# A three-helix minibinder on the penicillinase repressor, substitution by substitution

Target, penicillinase repressor (the sequence may be one domain of it): MSKGKKVKLTDTEWKIMMLLWEESPLTVRQMEDALKEETGWTRHTIISFLKRMMEKGYIRMEEGSPARLYYPLLDKNNTVLQATRSFVKKIFDGKVGLLVSSLVESEDITENEINSMIKSLEQALVEKDGKDE

Starting binder, a 67-residue minibinder: SEEKEIRRYLLLAMIGASQLLKQPNVDYEEYLKDIKQMKLIGQLYGNEKEKKISEEILKEFEEKAKQ

This is the structural model for those sequences.
């Protein structure tokens, strides 16, 4: 697969890929059962998604007994890494200049600095939840 | 390793998202797909605190995007 083409999964494609990366192969019924509570997608809707994802080269299908079996073709770690990098880049290069300068200055982040960043995140979110009266 | 690097970028993404929430003229709708993706990745690679943080960030983006 060419490295030059970026894969950008839709929300739907993420949900299906996450299932297949966790356990493969899967049948349509297995995917329907796993996603029913969150999405309510019907079997027909899932089949539609799978056909399009096969056309994009994200997954493959094998005829099986008693049902067709679906396998991921996209590598999990590689796909996730590209997506996470792309989002960070969007923040840096895009519409928030203050965030770009702050994150760029800390680009050489050690594990100690990462732990400090996690602590700062926790404190920022707790302060918003601290009004529980 | 790829997993360590994924986690590093995940933490950077969560910090960037929390900074966006503090800014006044952000088009939150523009970022919703990215934030949903970040939350899913947080559920796969994050520890228990990071999973909770990623869920809360998505909730806040959804709320602000409605305004």
């Amino acid at each position: 697969m060419s490295k030059g083409k970026k894969v950008k999964l839709t929300d739907t494609e993420w949900k299906i890929m996450m299932l297949l990366w966790e356990e493969s192969p899967l049948t349509v019924r297995q995917m329907e059962d796993a996603l029913k509570e969150e999405t309510g997608w019907t079997r027909h809707t899932i089949i539609s998604f799978l056909k399009r994802m096969m056309e994009k080269g994200y997954i493959r299908m094998e005829e099986g007994s008693p049902a067709r079996l679906y396998y991921p073709l996209l590598d999990k770690n590689n796909t996730v890494l590209q997506a996470t990098r792309s989002f960070v880049k969007k923040i840096f290069d895009g519409k928030v200049g203050l965030l770009v300068s702050s994150l760029v200055e800390s680009e050489d982040i050690t594990e100690n600095e990462i732990n400090s960043m996690i602590k700062s995140l926790e404190q920022a979110l707790v302060e918003k939840d601290g009004k529980d009266e | 390793s790829e997993e360590k690097e994924i986690r590093r970028y995940l933490l950077l993404a969560m910090i960037g998202a929390s900074q966006l929430l503090k800014q006044p003229n952000v088009d939150y709708e523009e970022y919703l797909k990215d934030i949903k993706q970040m939350k899913l990745i947080g559920q796969l690679y994050g520890n228990e605190k990071e999973k909770k943080i990623s869920e809360e960030i998505l909730k806040e983006f959804e709320e602000k995007a409605k305004q």

## The site

The penicillinase repressor is a bacterial DNA-binding protein that keeps beta-lactamase genes switched off. Everything here, structures and outcomes alike, is computed; no assay has tested any of it.

The site lies mostly on target helices. Trp14 and Met18 mark one end. A long stretch from Lys76 to Phe92 runs through the middle, with Val80, Leu81, Phe87, Val88 and Ile91 as its greasy surface and Arg85 and Lys90 as its charges. Leu98 to Glu105 and Ser116 to Gln123 complete the far side. The binder covers this with helix 1 and helix 2, while helix 3 contributes little.

Each design below carries two substitutions and is compared with the incumbent, the best design so far. Because the two arrive together, their effects usually cannot be separated.

## Helix 3 and the two ends of helix 2

Carrying threonine in place of Glu56 and aspartate in place of Glu60, the binder is predicted to attach to the target about as firmly as before. Both positions sit on helix 3, and neither glutamate has a steady target contact. Thr56 finds none either, but Asp60 forms a salt bridge with the target's Lys128. One added ion pair from a helix that otherwise does little may simply not count for much. The starting design remains the incumbent.

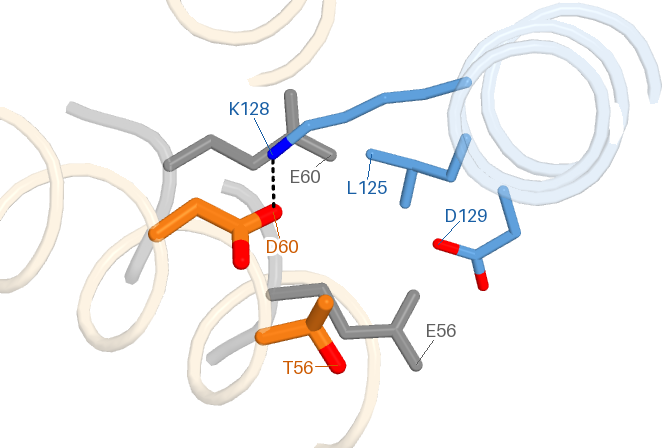
Threonine in place of Glu56 and aspartate in place of Glu60, near target residues Leu125, Lys128 and Asp129; old side chains are gray, new ones orange and target residues blue. Each close-up shows one of several predicted models, with close polar atoms joined by dashes; a bond that most other predictions lack is treated as absent in the text.

The predicted outcome of alanine in place of Glu30 and leucine in place of Tyr45, for engagement of the target, is a loss. At the start of helix 2, Glu30 packs against the target's Lys90 and forms salt bridges with Lys90 and Lys95; Ala30 keeps only the hydrogen bond from its backbone to Lys90. At the other end of the helix, Tyr45 packs against Lys76 and Val80 and hydrogen-bonds to Asn77, whereas Leu45 merely grazes the first two. The likely cost is polar: neither new side chain can replace the partners lost. The incumbent stands.

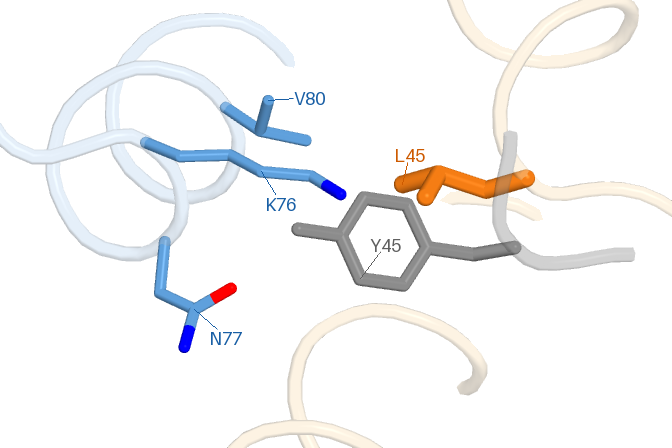
Leucine in place of Tyr45, near target residues Lys76, Asn77 and Val80.

## Position 9 and its neighbours

Basically, phenylalanine in place of Tyr9 and valine in place of Ile35 push predicted binding nowhere. Tyr9, on helix 1, lies against the target's Leu81, Thr84, Arg85 and Val88. Phe9 keeps all four and adds Ala124, and Val35 still rests on Phe87 as the isoleucine does. The tyrosine hydroxyl has no hydrogen bond to the target here, which may be why its removal costs so little. The starting design is still the one to beat.

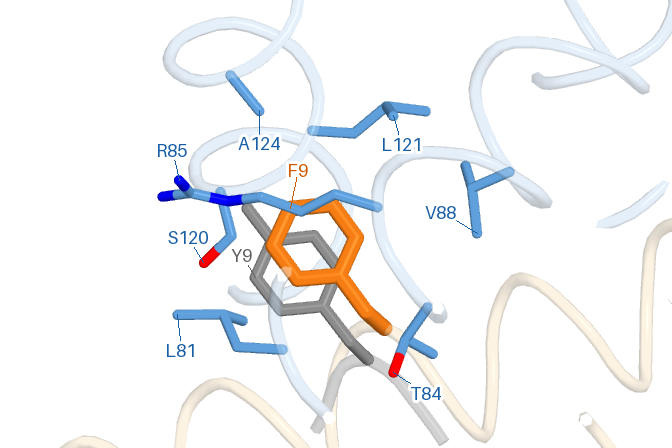
Phenylalanine in place of Tyr9, near target residues Leu81, Thr84, Arg85, Val88 and Leu121.

Under asparagine in place of Tyr9 and methionine in place of Leu40, predicted binding to the target is better. Asn9 gives up the contacts with Leu81 and Arg85, but it hydrogen-bonds to Thr84 while still touching Thr84 and Val88. On helix 2, Met40 keeps the leucine's contact with Trp14 and reaches Met18 too. Nearby, the binder's Ile41 gains Trp14 and Thr84. A polar side chain plausibly suits Thr84, though the pair shares the credit. Both substitutions carry forward, and this design becomes the incumbent.

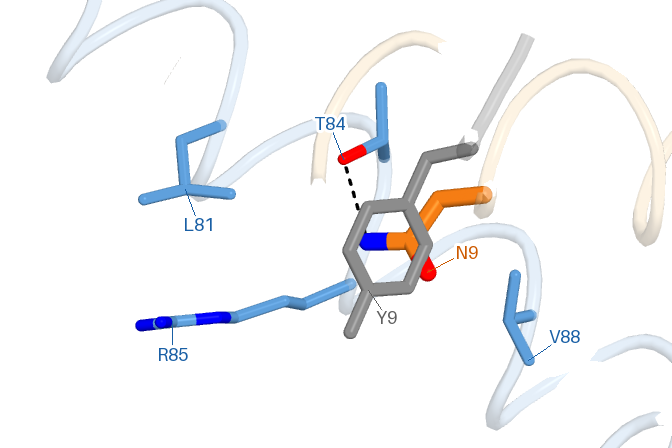
Asparagine in place of Tyr9, near target residues Leu81, Thr84, Arg85 and Val88.

Isoleucine in place of Leu12 together with asparagine in place of Gln37 is a predicted loss for binding. Leu12, on helix 1, only lightly meets the target's Val88, Phe92, Leu103 and Val104. Ile12 packs more fully on three of these and leaves Phe92. On helix 2, Asn37 keeps the glutamine's packing on Trp14 and adds a hydrogen bond to it. On paper these contacts look no poorer than before, so they do not explain the result. The incumbent is unchanged.

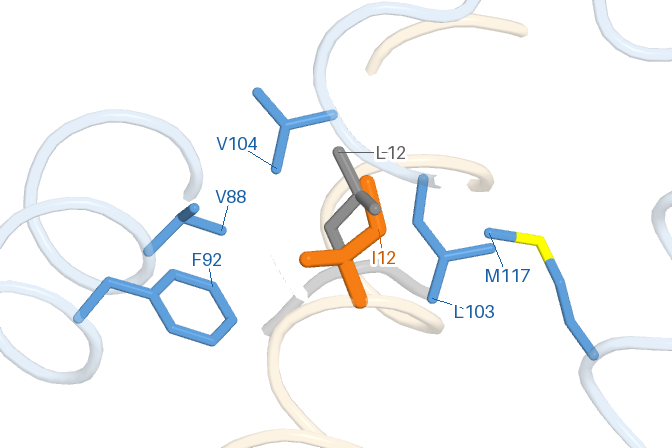
Isoleucine in place of Leu12, near target residues Val88, Phe92, Leu103, Val104 and Met117.

## The Phe87 surface and the Val104 to Ser106 stretch

If we introduce leucine in place of Ala13 and histidine in place of Ala17, what we should see, by prediction, is tighter binding. Both positions lie on helix 1. Ala13 reaches only the target's Phe87, while Leu13 covers Phe87 and Val88. Ala17 scarcely meets Ile91, and His17 packs against it properly. Elsewhere, Gln37 picks up hydrogen bonds to Asp11 and Trp14, while Glu30 loses its salt bridge with Lys90. The larger side chains probably help by covering more nonpolar surface. Both are kept in the new incumbent.

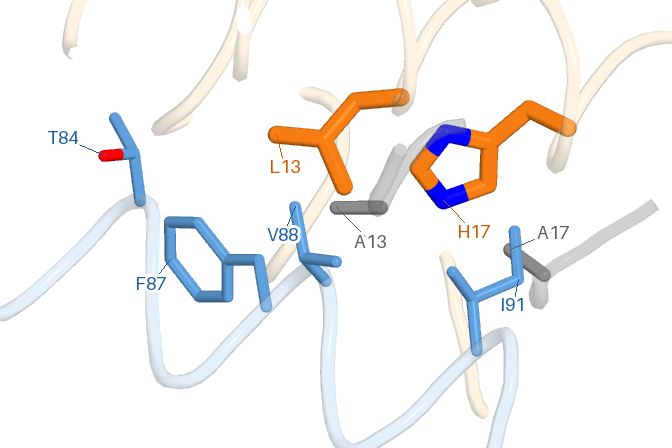
Leucine in place of Ala13 and histidine in place of Ala17, near target residues Thr84, Phe87, Val88 and Ile91.

Carrying lysine in place of Arg8 and arginine in place of Lys22, the binder is predicted to hold the target with much the same firmness. Arg8, on helix 1, hydrogen-bonds to the target backbone at Val104 and Ser106 and packs on Val104 and Ile109. Lys8 makes the same two bonds, adds one to the backbone of Leu103, and packs on Ser106 and Ile109. At the end of the helix, Lys22 has no steady partner and Arg22 only brushes Ala124. Both exchanges preserve positive charge, which fits the flat result. The incumbent stays.

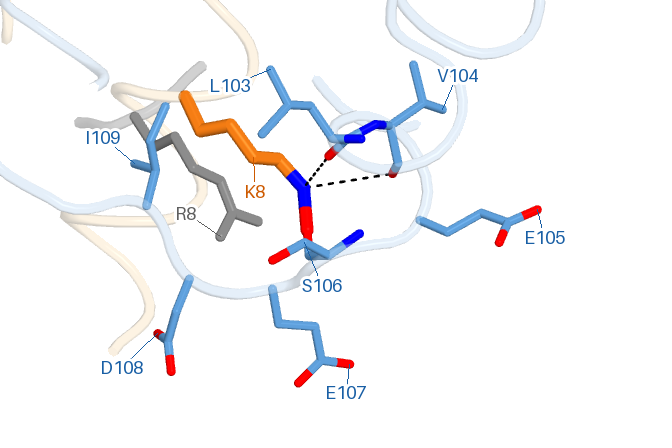
Lysine in place of Arg8, near target residues Leu103, Val104, Ser106 and Ile109.

The predicted outcome of histidine in place of Leu13 and isoleucine in place of Tyr45 is a large loss for engagement of the target. His13 makes only fleeting contact with Phe87, Val88 and Ile91, where Leu13 packs firmly on the first two. Ile45 has no steady contact at all, so the tyrosine's packing on Lys76 and Val80 and its hydrogen bond to Asn77 all vanish. A polar ring is probably a poor match for the greasy Phe87 surface, but the loss at position 45 may weigh just as much. The incumbent is retained.

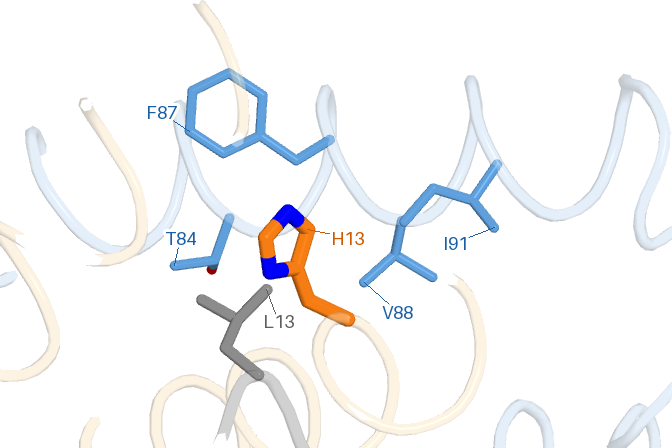
Histidine in place of Leu13, near target residues Thr84, Phe87, Val88 and Ile91.

## The centre of helix 1

Basically, glutamine in place of Glu5 and proline in place of Ile15 leave predicted binding where it was. Gln5 still packs on the target's Leu81 but exchanges the glutamate's salt bridge with Arg85 for a hydrogen bond. Ile15 only skims Leu121, while Pro15 packs on Ser102 and Ser106. The whole binder also shifts on the target: Gln19 and Lys22 both engage Glu105, and Arg8 loses its bonds to the backbone of Val104 and Ser106. These gains and losses may roughly cancel. Neither substitution is adopted.

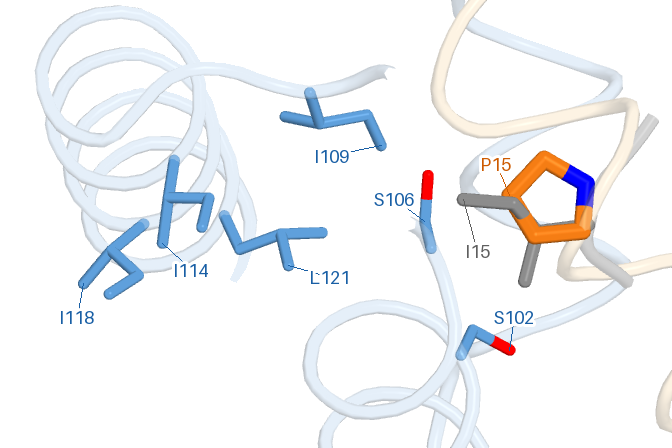
Proline in place of Ile15, near target residues Ser102, Ser106, Ile109 and Leu121.

Under lysine in place of Leu13 and glutamate in place of Leu44, predicted binding to the target is far worse. The model cannot settle on a reliable placement, so no new contacts can be read. In the incumbent, Leu13 covers Phe87 and Val88, and Leu44, on helix 2, packs on Met18 and Lys76. Setting charged groups against largely nonpolar surface is the probable trouble, though which position matters more is unclear. Both leucines stay.

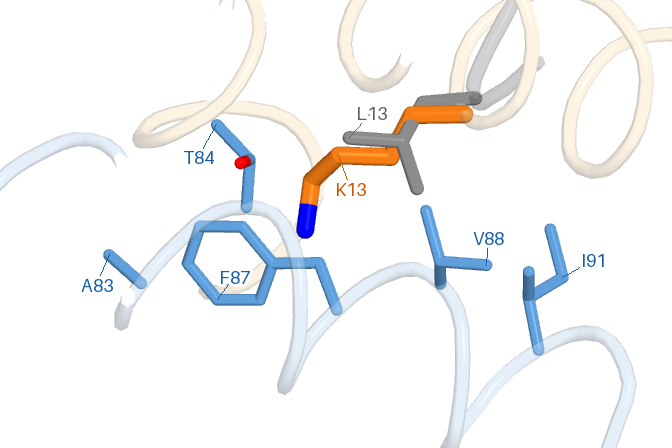
Lysine in place of Leu13, laid onto the earlier design's pose, near target residues Ala83, Thr84, Phe87, Val88 and Ile91.

Methionine in place of Leu11 together with isoleucine in place of Glu30 is predicted to be binding-neutral. Leu11 packs on the target's Ile114, and Met11 finds nothing steady. Ile30 keeps the backbone hydrogen bond to Lys90 but not the glutamate's side-chain packing. Arg8 also lets go of the Val104 and Ser106 backbone, while Leu12 gains Val88. In this incumbent Glu30 has no salt bridge to lose, which may be why replacing it is tolerated. The incumbent is kept.

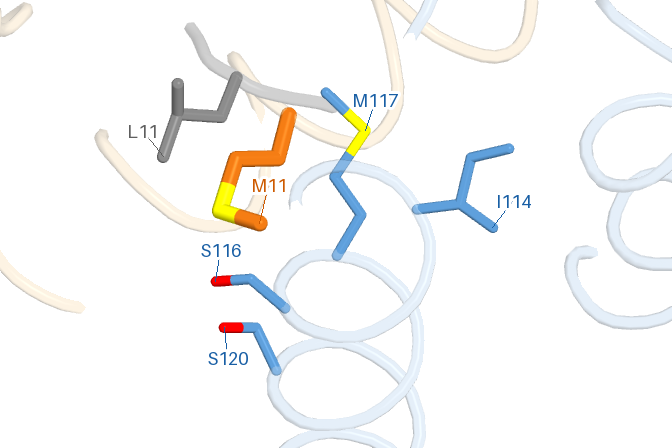
Methionine in place of Leu11, near target residues Ile114, Ser116, Met117 and Ser120.

If we introduce tyrosine in place of Ser1 and methionine in place of Leu13, what we should see, by prediction, is looser binding. Position 1 lies in the loop before helix 1 and has no steady contact with either residue. Met13 still packs on Phe87, trading Val88 for Thr84 and Ile91. Leu12, Met14 and Ile53 even gain target contacts. Nothing in this list accounts for the drop. Leu13 remains in the incumbent.

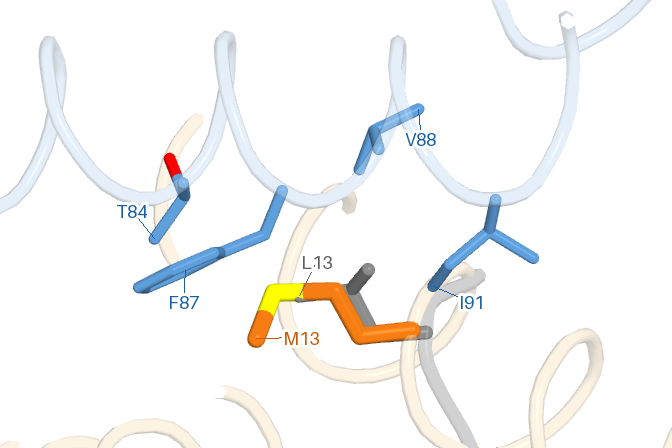
Methionine in place of Leu13, with the old binder laid onto the new pose, near target residues Thr84, Phe87, Val88 and Ile91.

## Along Thr84, Val80 and Trp14

Carrying isoleucine in place of Asn9 and valine in place of Gln23, the binder is predicted to attach to the target far less firmly. No dependable placement emerges. Asn9 had been hydrogen-bonding to Thr84 and packing on Thr84 and Val88; Gln23, in the loop after helix 1, had no steady contact. Isoleucine cannot make that hydrogen bond, which may contribute but hardly seems enough for a fall of this size. The incumbent survives.

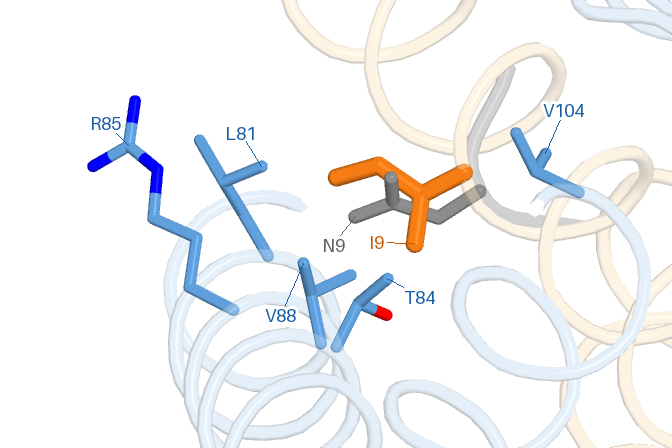
Isoleucine in place of Asn9, near target residues Leu81, Thr84, Arg85 and Val88.

The predicted outcome of leucine in place of Ile6 and valine in place of Lys33, for engagement of the target, is a loss. Ile6, near the start of helix 1, packs on the target's Asn77, Val80 and Leu81; Leu6 holds Val80, adds Thr84 and drops the other two. On helix 2, Lys33 packs against Asp11, which Val33 hardly reaches. Lysine's positive charge is a natural match for Asp11, so its removal may be part of the cost. Both original residues stay.

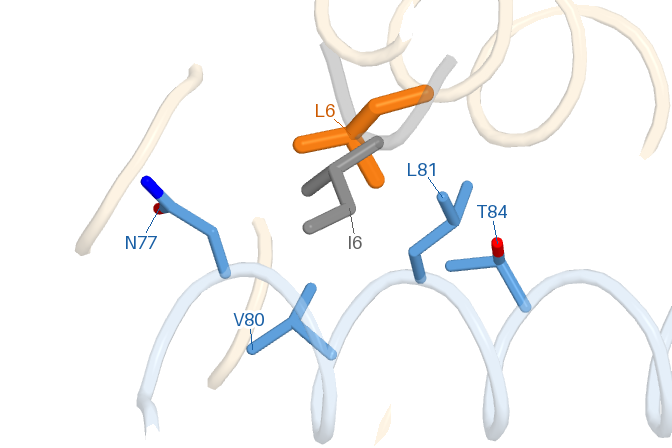
Leucine in place of Ile6, near target residues Asn77, Val80, Leu81 and Thr84.

Basically, serine in place of Gln23 and serine in place of Ile41 push predicted binding sharply downward. Again the model offers no trustworthy placement. Gln23 has no steady contact to lose, but Ile41, on helix 2, packs on the target's Trp14, Val80 and Thr84. Serine is small and polar, and probably cannot fill that space. The incumbent keeps its isoleucine.

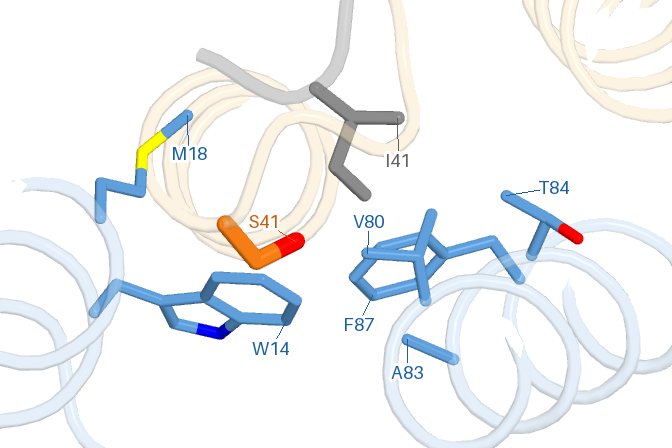
Serine in place of Ile41, laid onto the earlier design's pose, near target residues Trp14, Met18, Val80, Thr84 and Phe87.

## From Asp75 to Lys90 and Glu105

Under lysine in place of Glu2 and threonine in place of Arg8, predicted binding to the target is better. Glu2, at the start of helix 1, packs on Asn77 and Leu81 but sits close to Asp75, which has the same charge. Lys2 keeps both contacts and hydrogen-bonds to Asn78. Thr8 abandons the Val104 and Ser106 backbone and packs on Ser116, Met117 and Ser120 instead. The binder shifts, and Leu12 now packs on Val88, Leu99 and Ser120. Relief of the repulsion near Asp75 is one likely contributor. Both substitutions enter the new incumbent.

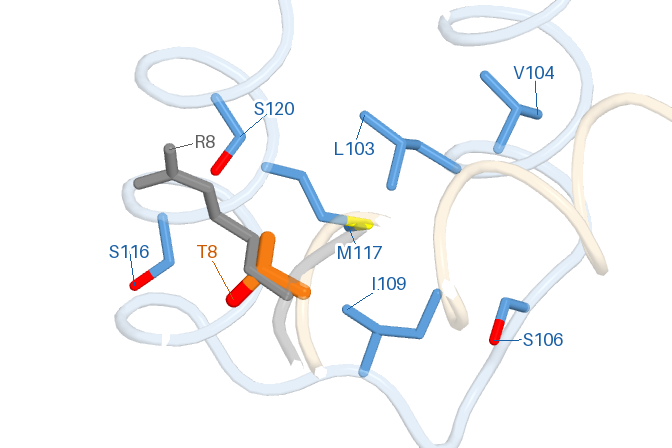
Threonine in place of Arg8, near target residues Val104, Ser106, Ile109, Met117 and Ser120.

Serine in place of Leu13 together with leucine in place of Asp34 is a predicted loss for binding. Ser13 barely meets Phe87 and no longer covers Val88. On helix 2, Leu34 still packs on Phe87 and Lys90 but cannot form the aspartate's salt bridge with Lys90. Glu30 regains a salt bridge with that lysine, yet Leu12 loses Leu99 and Ser120. The smaller, polar serine probably leaves nonpolar surface uncovered. The incumbent holds.

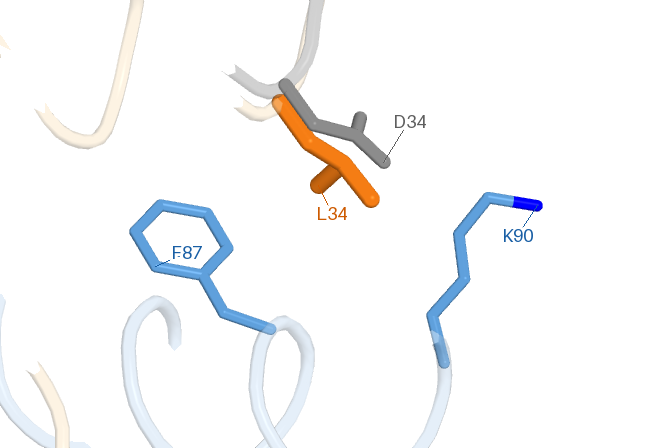
Leucine in place of Asp34, near target residues Phe87 and Lys90.

If we introduce alanine in place of Asp34 and glutamate in place of Ile41, what we should see, by prediction, is much looser binding. No credible placement results. Asp34 had paired with Lys90, and Ile41 had packed on Trp14, Val80 and Thr84. A charged side chain in that mostly nonpolar pocket is a likely problem, with the lost ion pair a possible second one. The incumbent is untouched.

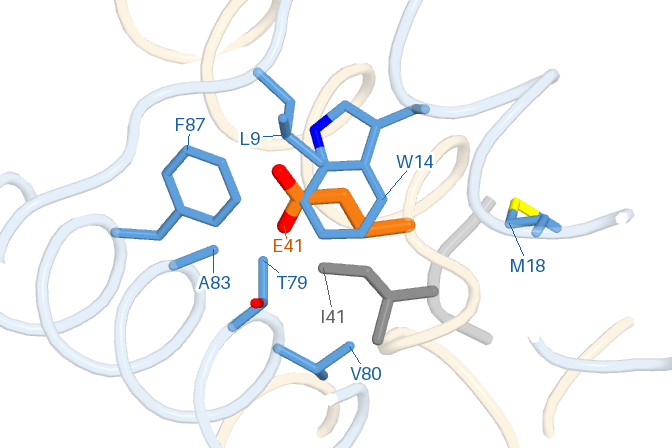
Glutamate in place of Ile41, laid onto the earlier design's pose, near target residues Trp14, Met18, Val80, Ala83 and Phe87.

Carrying glutamine in place of Asn9 and asparagine in place of Gln19, the binder is predicted to attach to the target less firmly. Gln9 keeps the hydrogen bond to Thr84 and adds another to the backbone of Arg85. Further along helix 1, Gln19 packs on Leu98 and Ser102 and hydrogen-bonds to Glu105, while Asn19 retains only Leu98. Asparagine's shorter side chain may fall short of Glu105. Neither substitution is taken up.

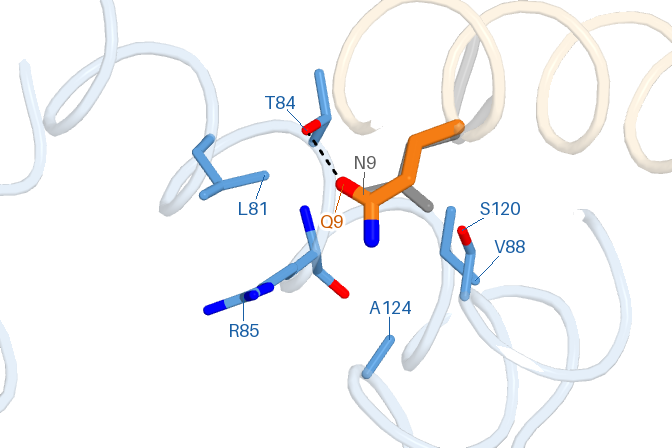
Glutamine in place of Asn9, near target residues Leu81, Thr84, Arg85 and Val88.

## The assembled interface

The overall best is the design that brought in Lys2 and Thr8 on top of Asn9, Leu13, His17 and Met40. It is predicted to bind far better than the starting design.

Final binder: SKEKEIRTNLLLLMIGHSQLLKQPNVDYEEYLKDIKQMKMIGQLYGNEKEKKISEEILKEFEEKAKQ

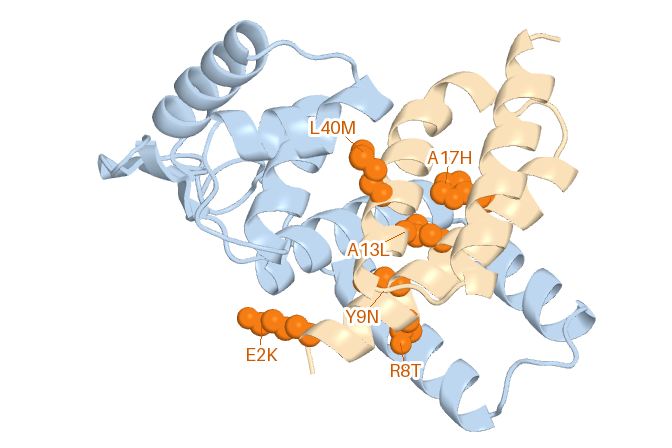
The whole final complex, with the target in pale blue, the binder in pale orange and the side chains that differ from the start as orange spheres.

## What this target wants from a binder

The predictions favor a nonpolar core on two helices. Position 13 should be leucine, over Phe87 and Val88: histidine, lysine, methionine and serine all appear in weaker designs, though always with a second substitution. Position 41 should be isoleucine, against Trp14, Val80 and Thr84; serine and glutamate there both accompany large predicted losses. Leu44 and Met40 suit the Met18 end, and Leu12 fills the space between Val88 and Met117.

Around that core, polar groups need matched partners. Tyr45 looks worth keeping for Asn77 and Lys76, since leucine and isoleucine both lose its hydrogen bond in weaker designs. Asp34 answers Lys90, and Gln19 reaches Glu105. Near Asp75, a positive residue at position 2 is favored over a negative one. Position 9 is subtler: tyrosine and phenylalanine rank alike, asparagine belongs to the best design, and glutamine and isoleucine appear in weaker ones. Glu30 is less certain, as its replacement coincides with a loss once and no change once.

What to avoid is charge or small polar side chains against Phe87, Val88, Val80 and Trp14, and greasy replacements that discard a hydrogen bond or ion pair. Helix 3 offers little leverage in the one design that alters it. Since substitutions came in pairs, these preferences are best read as strong hints about positions, not as proven effects of single residues.